# Substitutions in a minibinder against nucleoside diphosphate kinase

The target is nucleoside diphosphate kinase.

Target sequence: MYEYSLVIIKPDGVQRRLIGEVLQRFERSGFKIHAMRLLIPSRELVEEHYAEHKEKPFFNDVCGYLSGGPCLAFILGGHGAIARIRKMVGATTPCDAEPGTIRGDFAHIPKGDYMIYNIIHASANSEDAARECKLWFGDEVWEYDMPDDVFHGNA

Starting binder: SRRERLERRRALLRLQIVYIMEILLEMDEDRENGDGVSEDSLDEDMAMFENRRAQFRRQLEEVEEELAS

Modelled complex:
């Protein structure tokens, strides 16, 4: 089943110059980019993004973070995209993320002042993906053919 | 200078606290989705990150007090 997923490279990922590395991994895996924008999100957009967590004690802090710095938001499409993208992102806990995943490769800083990076958001399930894609991009989602669609089951 | 060093440390501590908060947010999402993690393992990881956040908060309070003096 062809799926759409919202992916956000968060301010720590953008400011560490990881945009190219992240996009390359997804493109090499056969995902199609259906929308993309670099932005500093409004507070209102981020609060709607995290609306399910409004009662959490850290809601205001994480909303302030995501709306306080540059993000690259994009929609990836592909067969089984939601689960596949989350596998490529890696485990939520950076030290549990496998080598070869985005978090496993880039979220750690070795020893000393162990810095914790999260880098990237990817939609958790199909319901979240539909809501998040509509929230961040509205109807500005592009459909187009790629020569290799037949190889990825997207034709 | 001492003030410049303290200001850089304050900025780093604030950033680390935010990153921990984002990890905790995602762990709550993982709990709600139910796939890929046991509840006990998730509770242990969340407690570890909450303790780390508390440590950084205490350090941040110390730095902020030094900057105010």
């Amino acid at each position: 089943m062809y799926e759409y997923s919202l992916v956000i490279i968060k301010p720590d990922g953008v400011q560490r110059r990881l945009i190219g590395e992240v996009l390359q991994r997804f493109e090499r895996s056969g995902f199609k980019i259906h929308a993309m924008r670099l932005l500093i999100p409004s507070r209102e957009l981020v609060e709607e993004h995290y609306a399910e967590h409004k009662e959490k004690p850290f809601f205001n802090d994480v909303c302030g973070y995501l709306s306080g710095g540059p993000c690259l938001a994009f929609i990836l499409g592909g067969h089984g995209a939601i689960a596949r993208i989350r596998k490529m992102v890696g485990a939520t806990t950076p030290c549990d993320a496998e080598p070869g995943t985005i978090r496993g490769d880039f979220a750690h800083i070795p020893k000393g002042d162990y810095m914790i990076y999260n880098i990237i958001h990817a939609s958790a399930n199909s319901e979240d993906a539909a809501r998040e894609c509509k929230l961040w991009f509205g109807d500005e989602v592009w459909e187009y053919d790629m020569p290799d669609d037949v190889f990825h089951g997207n034709a | 200078s001492r003030r410049e060093r303290l200001e850089r440390r304050r900025a780093l501590l604030r950033l680390q606290i935010v990153y921990i908060m984002e990890i905790l947010l995602e762990m709550d999402e993982d709990r709600e989705n139910g796939d890929g993690v046991s509840e006990d393992s998730l509770d242990e990881d969340m407690a570890m990150f909450e303790n780390r956040r508390a440590q950084f908060r205490r350090q941040l309070e110390e730095v902020e007090e030094e900057l105010a003096s």

Every structure and outcome here is a computer prediction, and none has been measured.

## Mutant 1: Y19N

Tyr19 sits in the binder's first helix, with unknown contacts because the model cannot reliably place the starting design. Predicted affinity is about the same with asparagine. The placement stays uncertain, and the starting design remains the parent sequence.

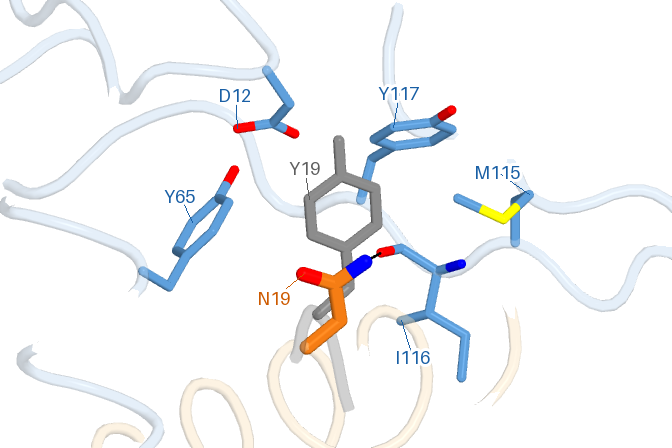
Y19N with target Asp12, Tyr65 and Ile116, showing the old side chain in gray, the new one in orange and target residues in blue. Each close-up shows one of several predicted models, with close polar atoms joined by dashes; some don't hold up in repeat predictions, and the text doesn't count them.

## Mutant 2: Y19N + E26L + D30L

Y19N now comes with leucines in place of two first-helix acids, whose partners are also unknown. This mutant is a poorer predicted binder. It has no settled position either, so contacts cannot explain the decline.

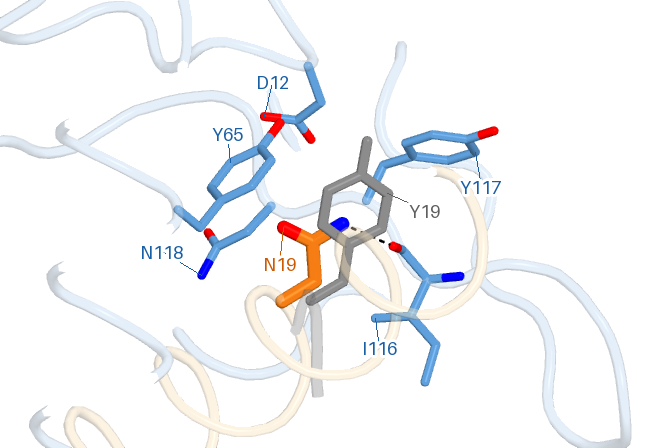
Y19N near target Asp12, Tyr65 and Asn118.

## Mutant 3: F49S

Phe49, on the binder's second helix and without assignable contacts, trades its ring for a small hydroxyl side chain. The modelled interaction gets weaker. Losing hydrophobic surface may matter, but there is no dependable complex to check.

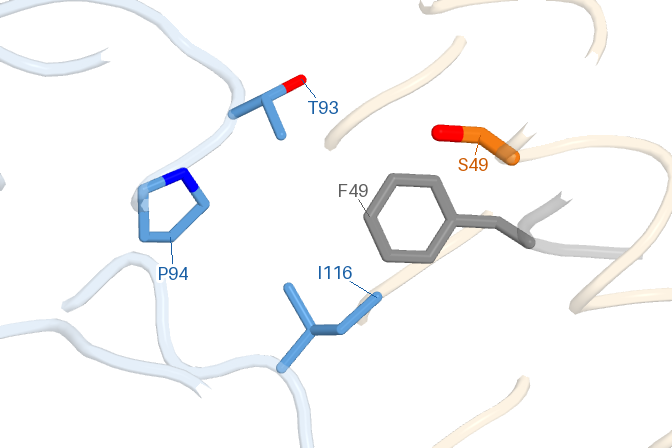
F49S beside target Thr93, Pro94 and Ile116.

## Mutant 4: E22L

Glu22 is another first-helix acid with no established partner. With leucine there, the design is more likely to bind, by the model, and becomes the parent sequence.

The binder now has a defined position, with Leu22 against target Lys10, Tyr50, Val62 and Tyr65. This largely aromatic and aliphatic patch probably accepts leucine more readily than a carboxylate, which is costly to strip of water.

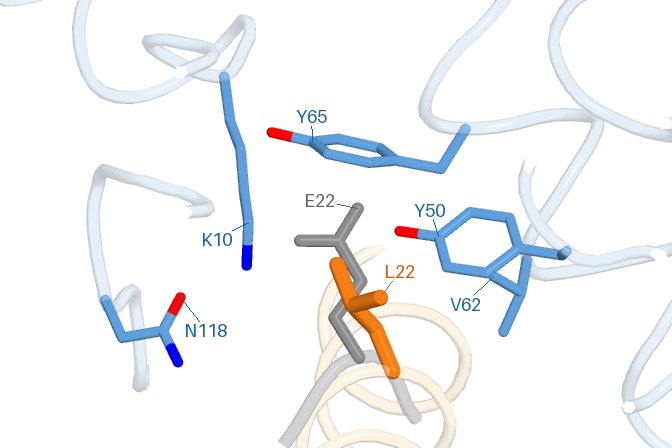
E22L among target Lys10, Tyr50, Val62 and Tyr65.

## Mutant 5: Q16T + Y19T + F49Q

Binder Gln16 lies against target Met115 and Ile116 and hydrogen-bonds to the latter's backbone. Binder Tyr19 hydrogen-bonds to target Asp12, Asn118 and the Ile119 backbone, and touches Tyr65, Ile116 and Tyr117. Binder Phe49 covers target Thr93 and Ile116.

Predicted affinity decreases, and the defined placement disappears. All three old residues meet target Ile116, so weakening that patch is a plausible cause, though no single substitution can be blamed.

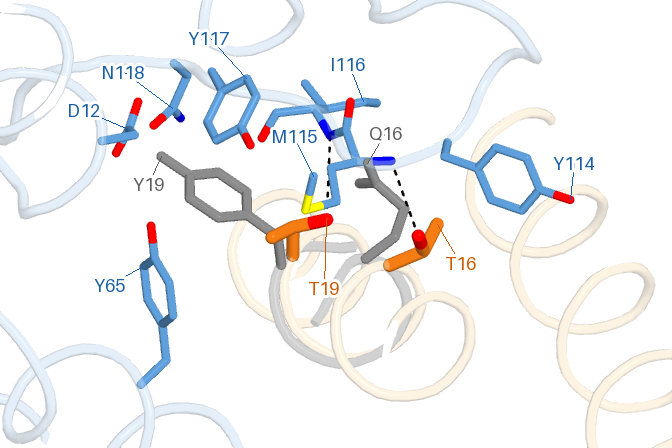
Y19T and Q16T with target Asp12, Met115, Ile116 and Tyr117.

## Mutant 6: Q16N

This shortens binder Gln16, the amide beside target Met115 and Ile116, by one methylene. The modelled interaction is essentially unchanged, so the parent sequence stays. Asn16 hydrogen-bonds to target Tyr117 instead, and binder Ile23 leaves target Ile116. The gain and losses may roughly cancel.

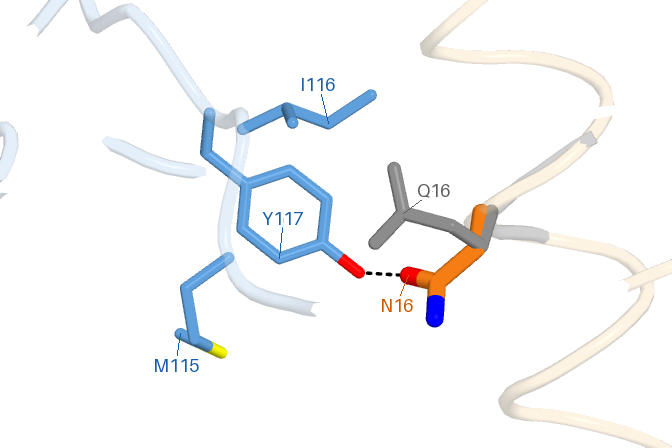
Q16N alongside target Met115, Ile116 and Tyr117.

## Mutant 7: Y19N + E32R + R52Q

On the binder's first helix, Tyr19 bonds to target Asp12 and Asn118, while Glu32 sits near the like charge of target Glu52. On the second, Arg52 forms a salt bridge with target Asp113. The combination is expected to be a stronger binder, and all three substitutions carry forward.

Asn19 hydrogen-bonds to the target Ile116 backbone and touches Tyr117, Arg32 pairs with target Glu52 and Asp128, and Gln52 only grazes target Ile116. Nearby packing shifts too, with binder Ile23 reaching target Pro94 and binder Leu24 reaching target Phe58. Turning repulsion into attraction is an appealing explanation, but this mutant cannot separate the three effects.

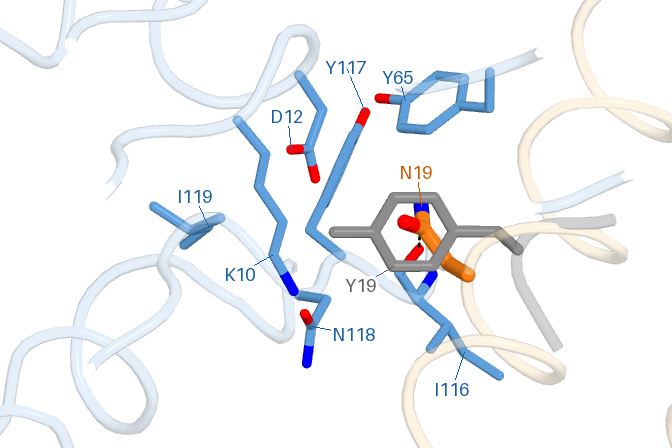
Y19N surrounded by target Asp12, Ile116, Tyr117 and Asn118.

## Mutant 8: L22F + M27G + E50P

Binder Leu22 rests on target Val62, Tyr65 and Leu66. Binder Met27 brushes target Thr92 and Thr93, and Glu50, on the second helix, brushes target Phe58. The result is a far poorer predicted binder.

Phe22 still occupies its patch, reaching target Lys10, Tyr50 and Asn118, while Gly27 and Pro50 make no lasting contact. Glycine and proline both tend to destabilize helices, so the damage may lie in the binder's fold. Phenylalanine's own effect is unresolved.

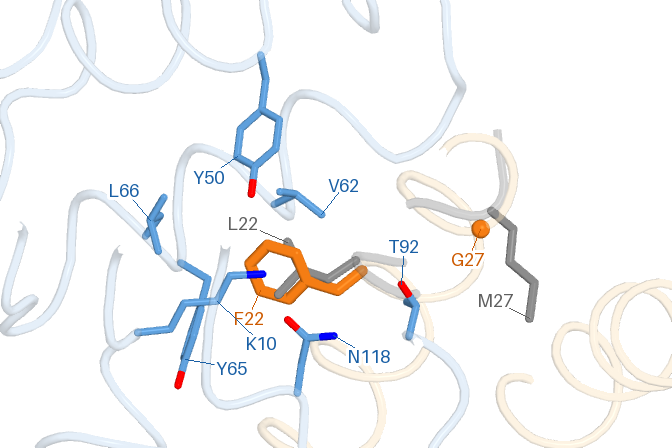
L22F and M27G with target Tyr50, Val62, Tyr65 and Thr92.

## Mutant 9: L25I

Leu25, on the binder's first helix, nestles among target Tyr50, His53, Lys56, Phe58 and Val62. Predicted affinity decreases sharply with its isomer, and the model can no longer place the binder reliably. Isoleucine is similarly hydrophobic but branches closer to the backbone, which suggests that this pocket depends on shape.

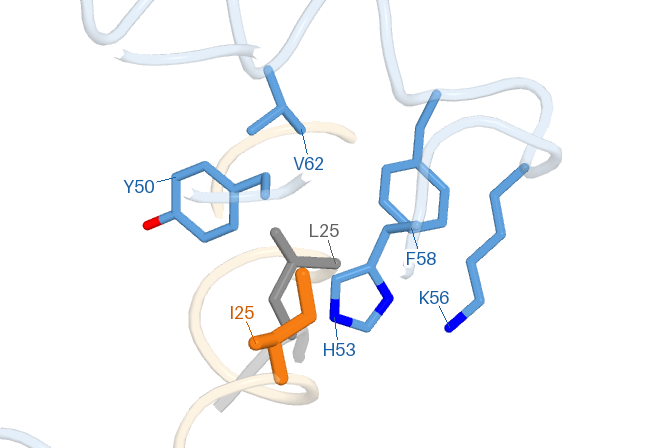
L25I amid target Tyr50, His53, Lys56, Phe58 and Val62.

## Mutant 10: M48E

Met48, on the binder's second helix, has no consistent target partner. With glutamate, the modelled interaction gets much weaker.

Glu48 has no partner either. Contacts shift elsewhere, including loss of the bridge from binder Arg32 to target Asp128, but they do not clearly explain so large a drop. Methionine may help hold the binder's helices together.

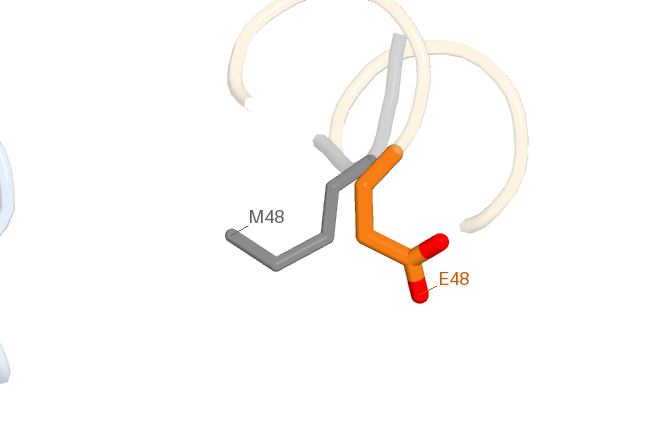
M48E, with no target residue near enough to draw.

## Mutant 11: N19T

Binder Asn19 hydrogen-bonds to the target Ile116 backbone and lies against Ile116 and Tyr117. The threonine mutant is much less likely to bind, by the model.

Thr19 keeps those contacts, so they leave the result unexplained. Binder Ile23 and Leu24 lose target Pro94 and Phe58, respectively, hinting that the branched side chain changes how the helix sits.

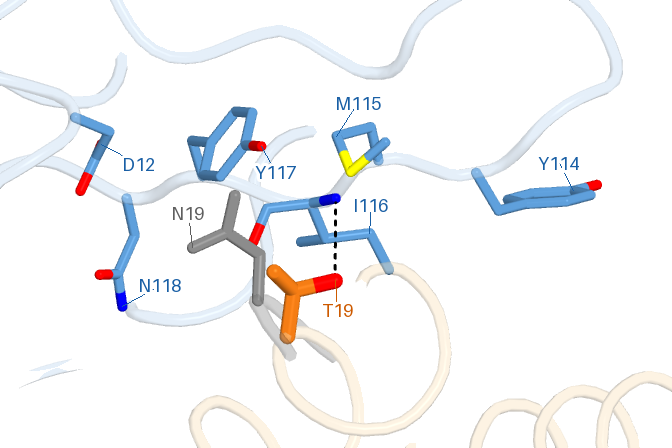
N19T next to target Asp12, Ile116 and Tyr117.

## Mutant 12: L25H

Histidine replaces binder Leu25 in the pocket lined by target Tyr50, His53, Phe58 and Val62. This is expected to be a far weaker binder, and its placement becomes uncertain. A flat, polar ring apparently cannot reproduce leucine's fit any more than isoleucine can.

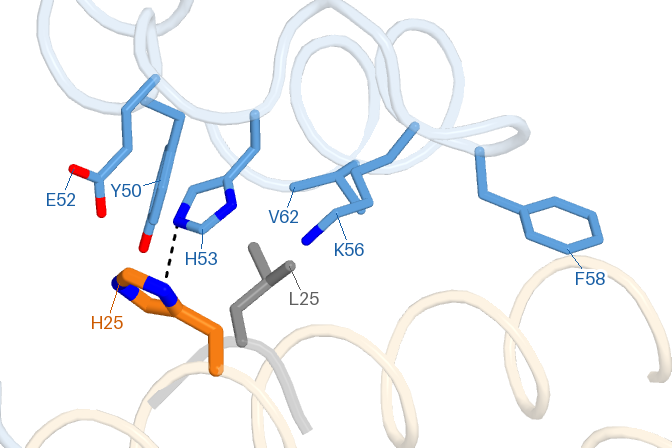
L25H with target Tyr50, His53, Phe58 and Val62.

## Mutant 13: N33L

Asn33, late in the binder's first helix, hydrogen-bonds to target Asn125 and the Ala124 backbone. Predicted affinity decreases. Leu33 touches both residues but cannot form those bonds, so this loop seems to prefer a polar partner.

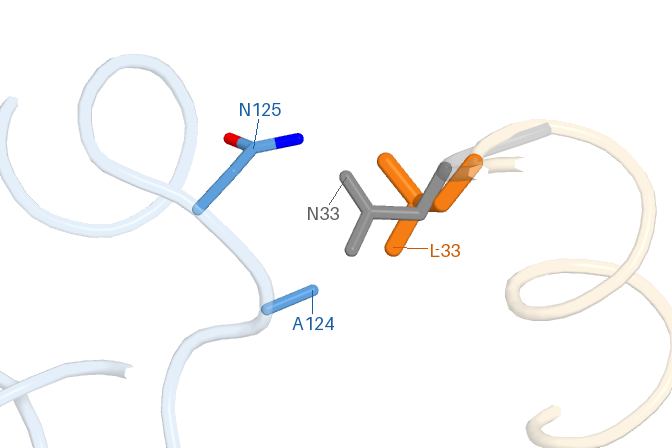
N33L beside target Ala124 and Asn125.

## Mutant 14: R32E

Binder Arg32, which bridges to target Glu52 and Asp128, reverts to glutamate. The modelled interaction gets far weaker. Both salt bridges vanish, and Glu32 again faces the negative charge of target Glu52. This isolates position 32 and supports arginine as a contributor to the gain in mutant 7.

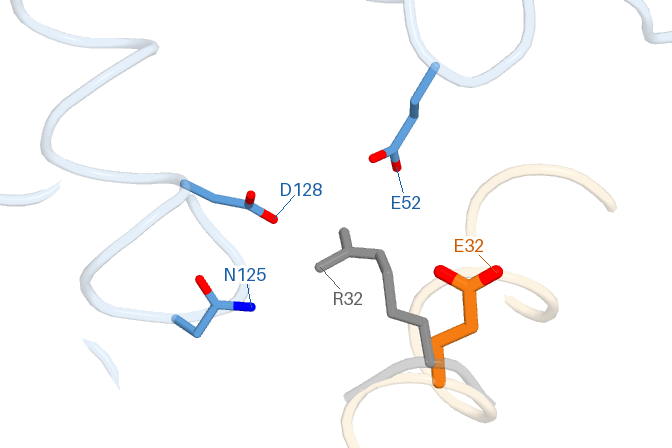
R32E near target Glu52, Asn125 and Asp128.

## Mutant 15: D30I

Asp30, on the binder's first helix, makes a salt bridge with target Arg86 and a hydrogen bond to target Thr92. Isoleucine gives a better predicted binder, which becomes the parent sequence.

Ile30 only skims target Thr92, but binder Ile23 now settles against that threonine, and binder Asn33 against target Asn125. Closer neighboring contacts may outweigh the lost polar bonds. Mutant 2 also had a hydrophobic residue here, but its other substitutions and uncertain placement prevent a fair comparison.

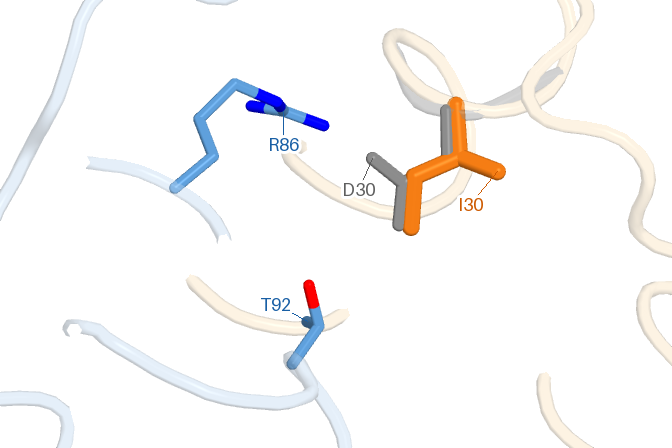
D30I with target Arg86 and Thr92.

## Mutant 16: Q16N

Binder Gln16 still touches target Met115 and Ile116 and bonds to the Ile116 backbone. On shortening it to asparagine, predicted affinity increases, and the substitution is kept.

Asn16 hydrogen-bonds to the backbones of target Tyr114 and Ile116 while staying against Met115. Binder Asn19 gains a bond to target Asp12 and contact with Asn118, and binder Phe56 meets target Tyr114. Q16N was neutral in mutant 6, so its value probably depends on the intervening substitutions, perhaps Y19N one helical turn away.

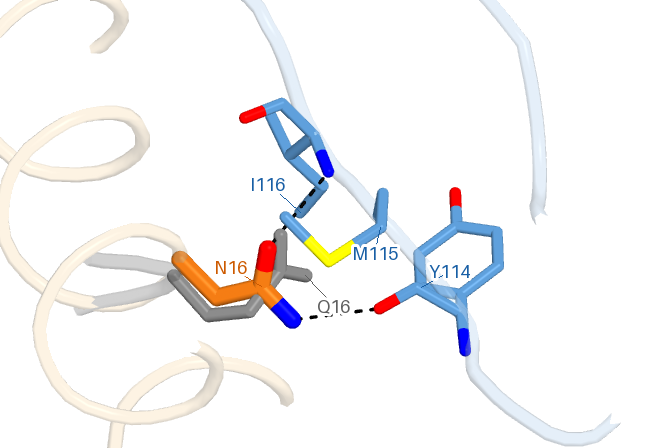
Q16N beside target Tyr114, Met115 and Ile116.

## What the predictions favor

The best design carries Q16N + Y19N + E22L + D30I + E32R + R52Q. It is expected to be a far stronger binder than the start, and its interface is modelled with confidence.

Final binder: SRRERLERRRALLRLNIVNIMLILLEMDEIRRNGDGVSEDSLDEDMAMFENQRAQFRRQLEEVEEELAS

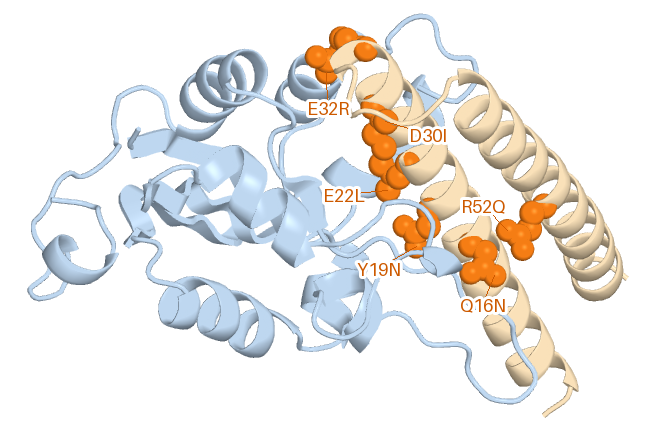
The whole final complex, with the target pale blue, the binder pale orange and side chains that differ from the start as orange spheres.

The binder's first helix carries most of the interface. At its center, the predictions favor leucine at 22, against target Val62 and Tyr65, and at 25, in the pocket around target Tyr50 and Phe58. The second helix adds Phe49 against target Thr93 and Phe56 against target Tyr114 and Ile116.

Polar side chains are favored on either side of that center. Asparagines at binder positions 16 and 19 bond to the backbone of the target loop around Ile116. At the other end, binder Arg32 complements target Glu52 and Asp128, and binder Asn33 bonds to target Ala124 and Asn125. Position 30 does better with isoleucine than with a salt-bridging aspartate.

In the binder, the predictions argue against isoleucine or histidine at 25, threonine at 19, leucine at 33, and glutamate at 22, 32 or 48. Glycine and proline within the helices also look risky, though they were tested only in combination.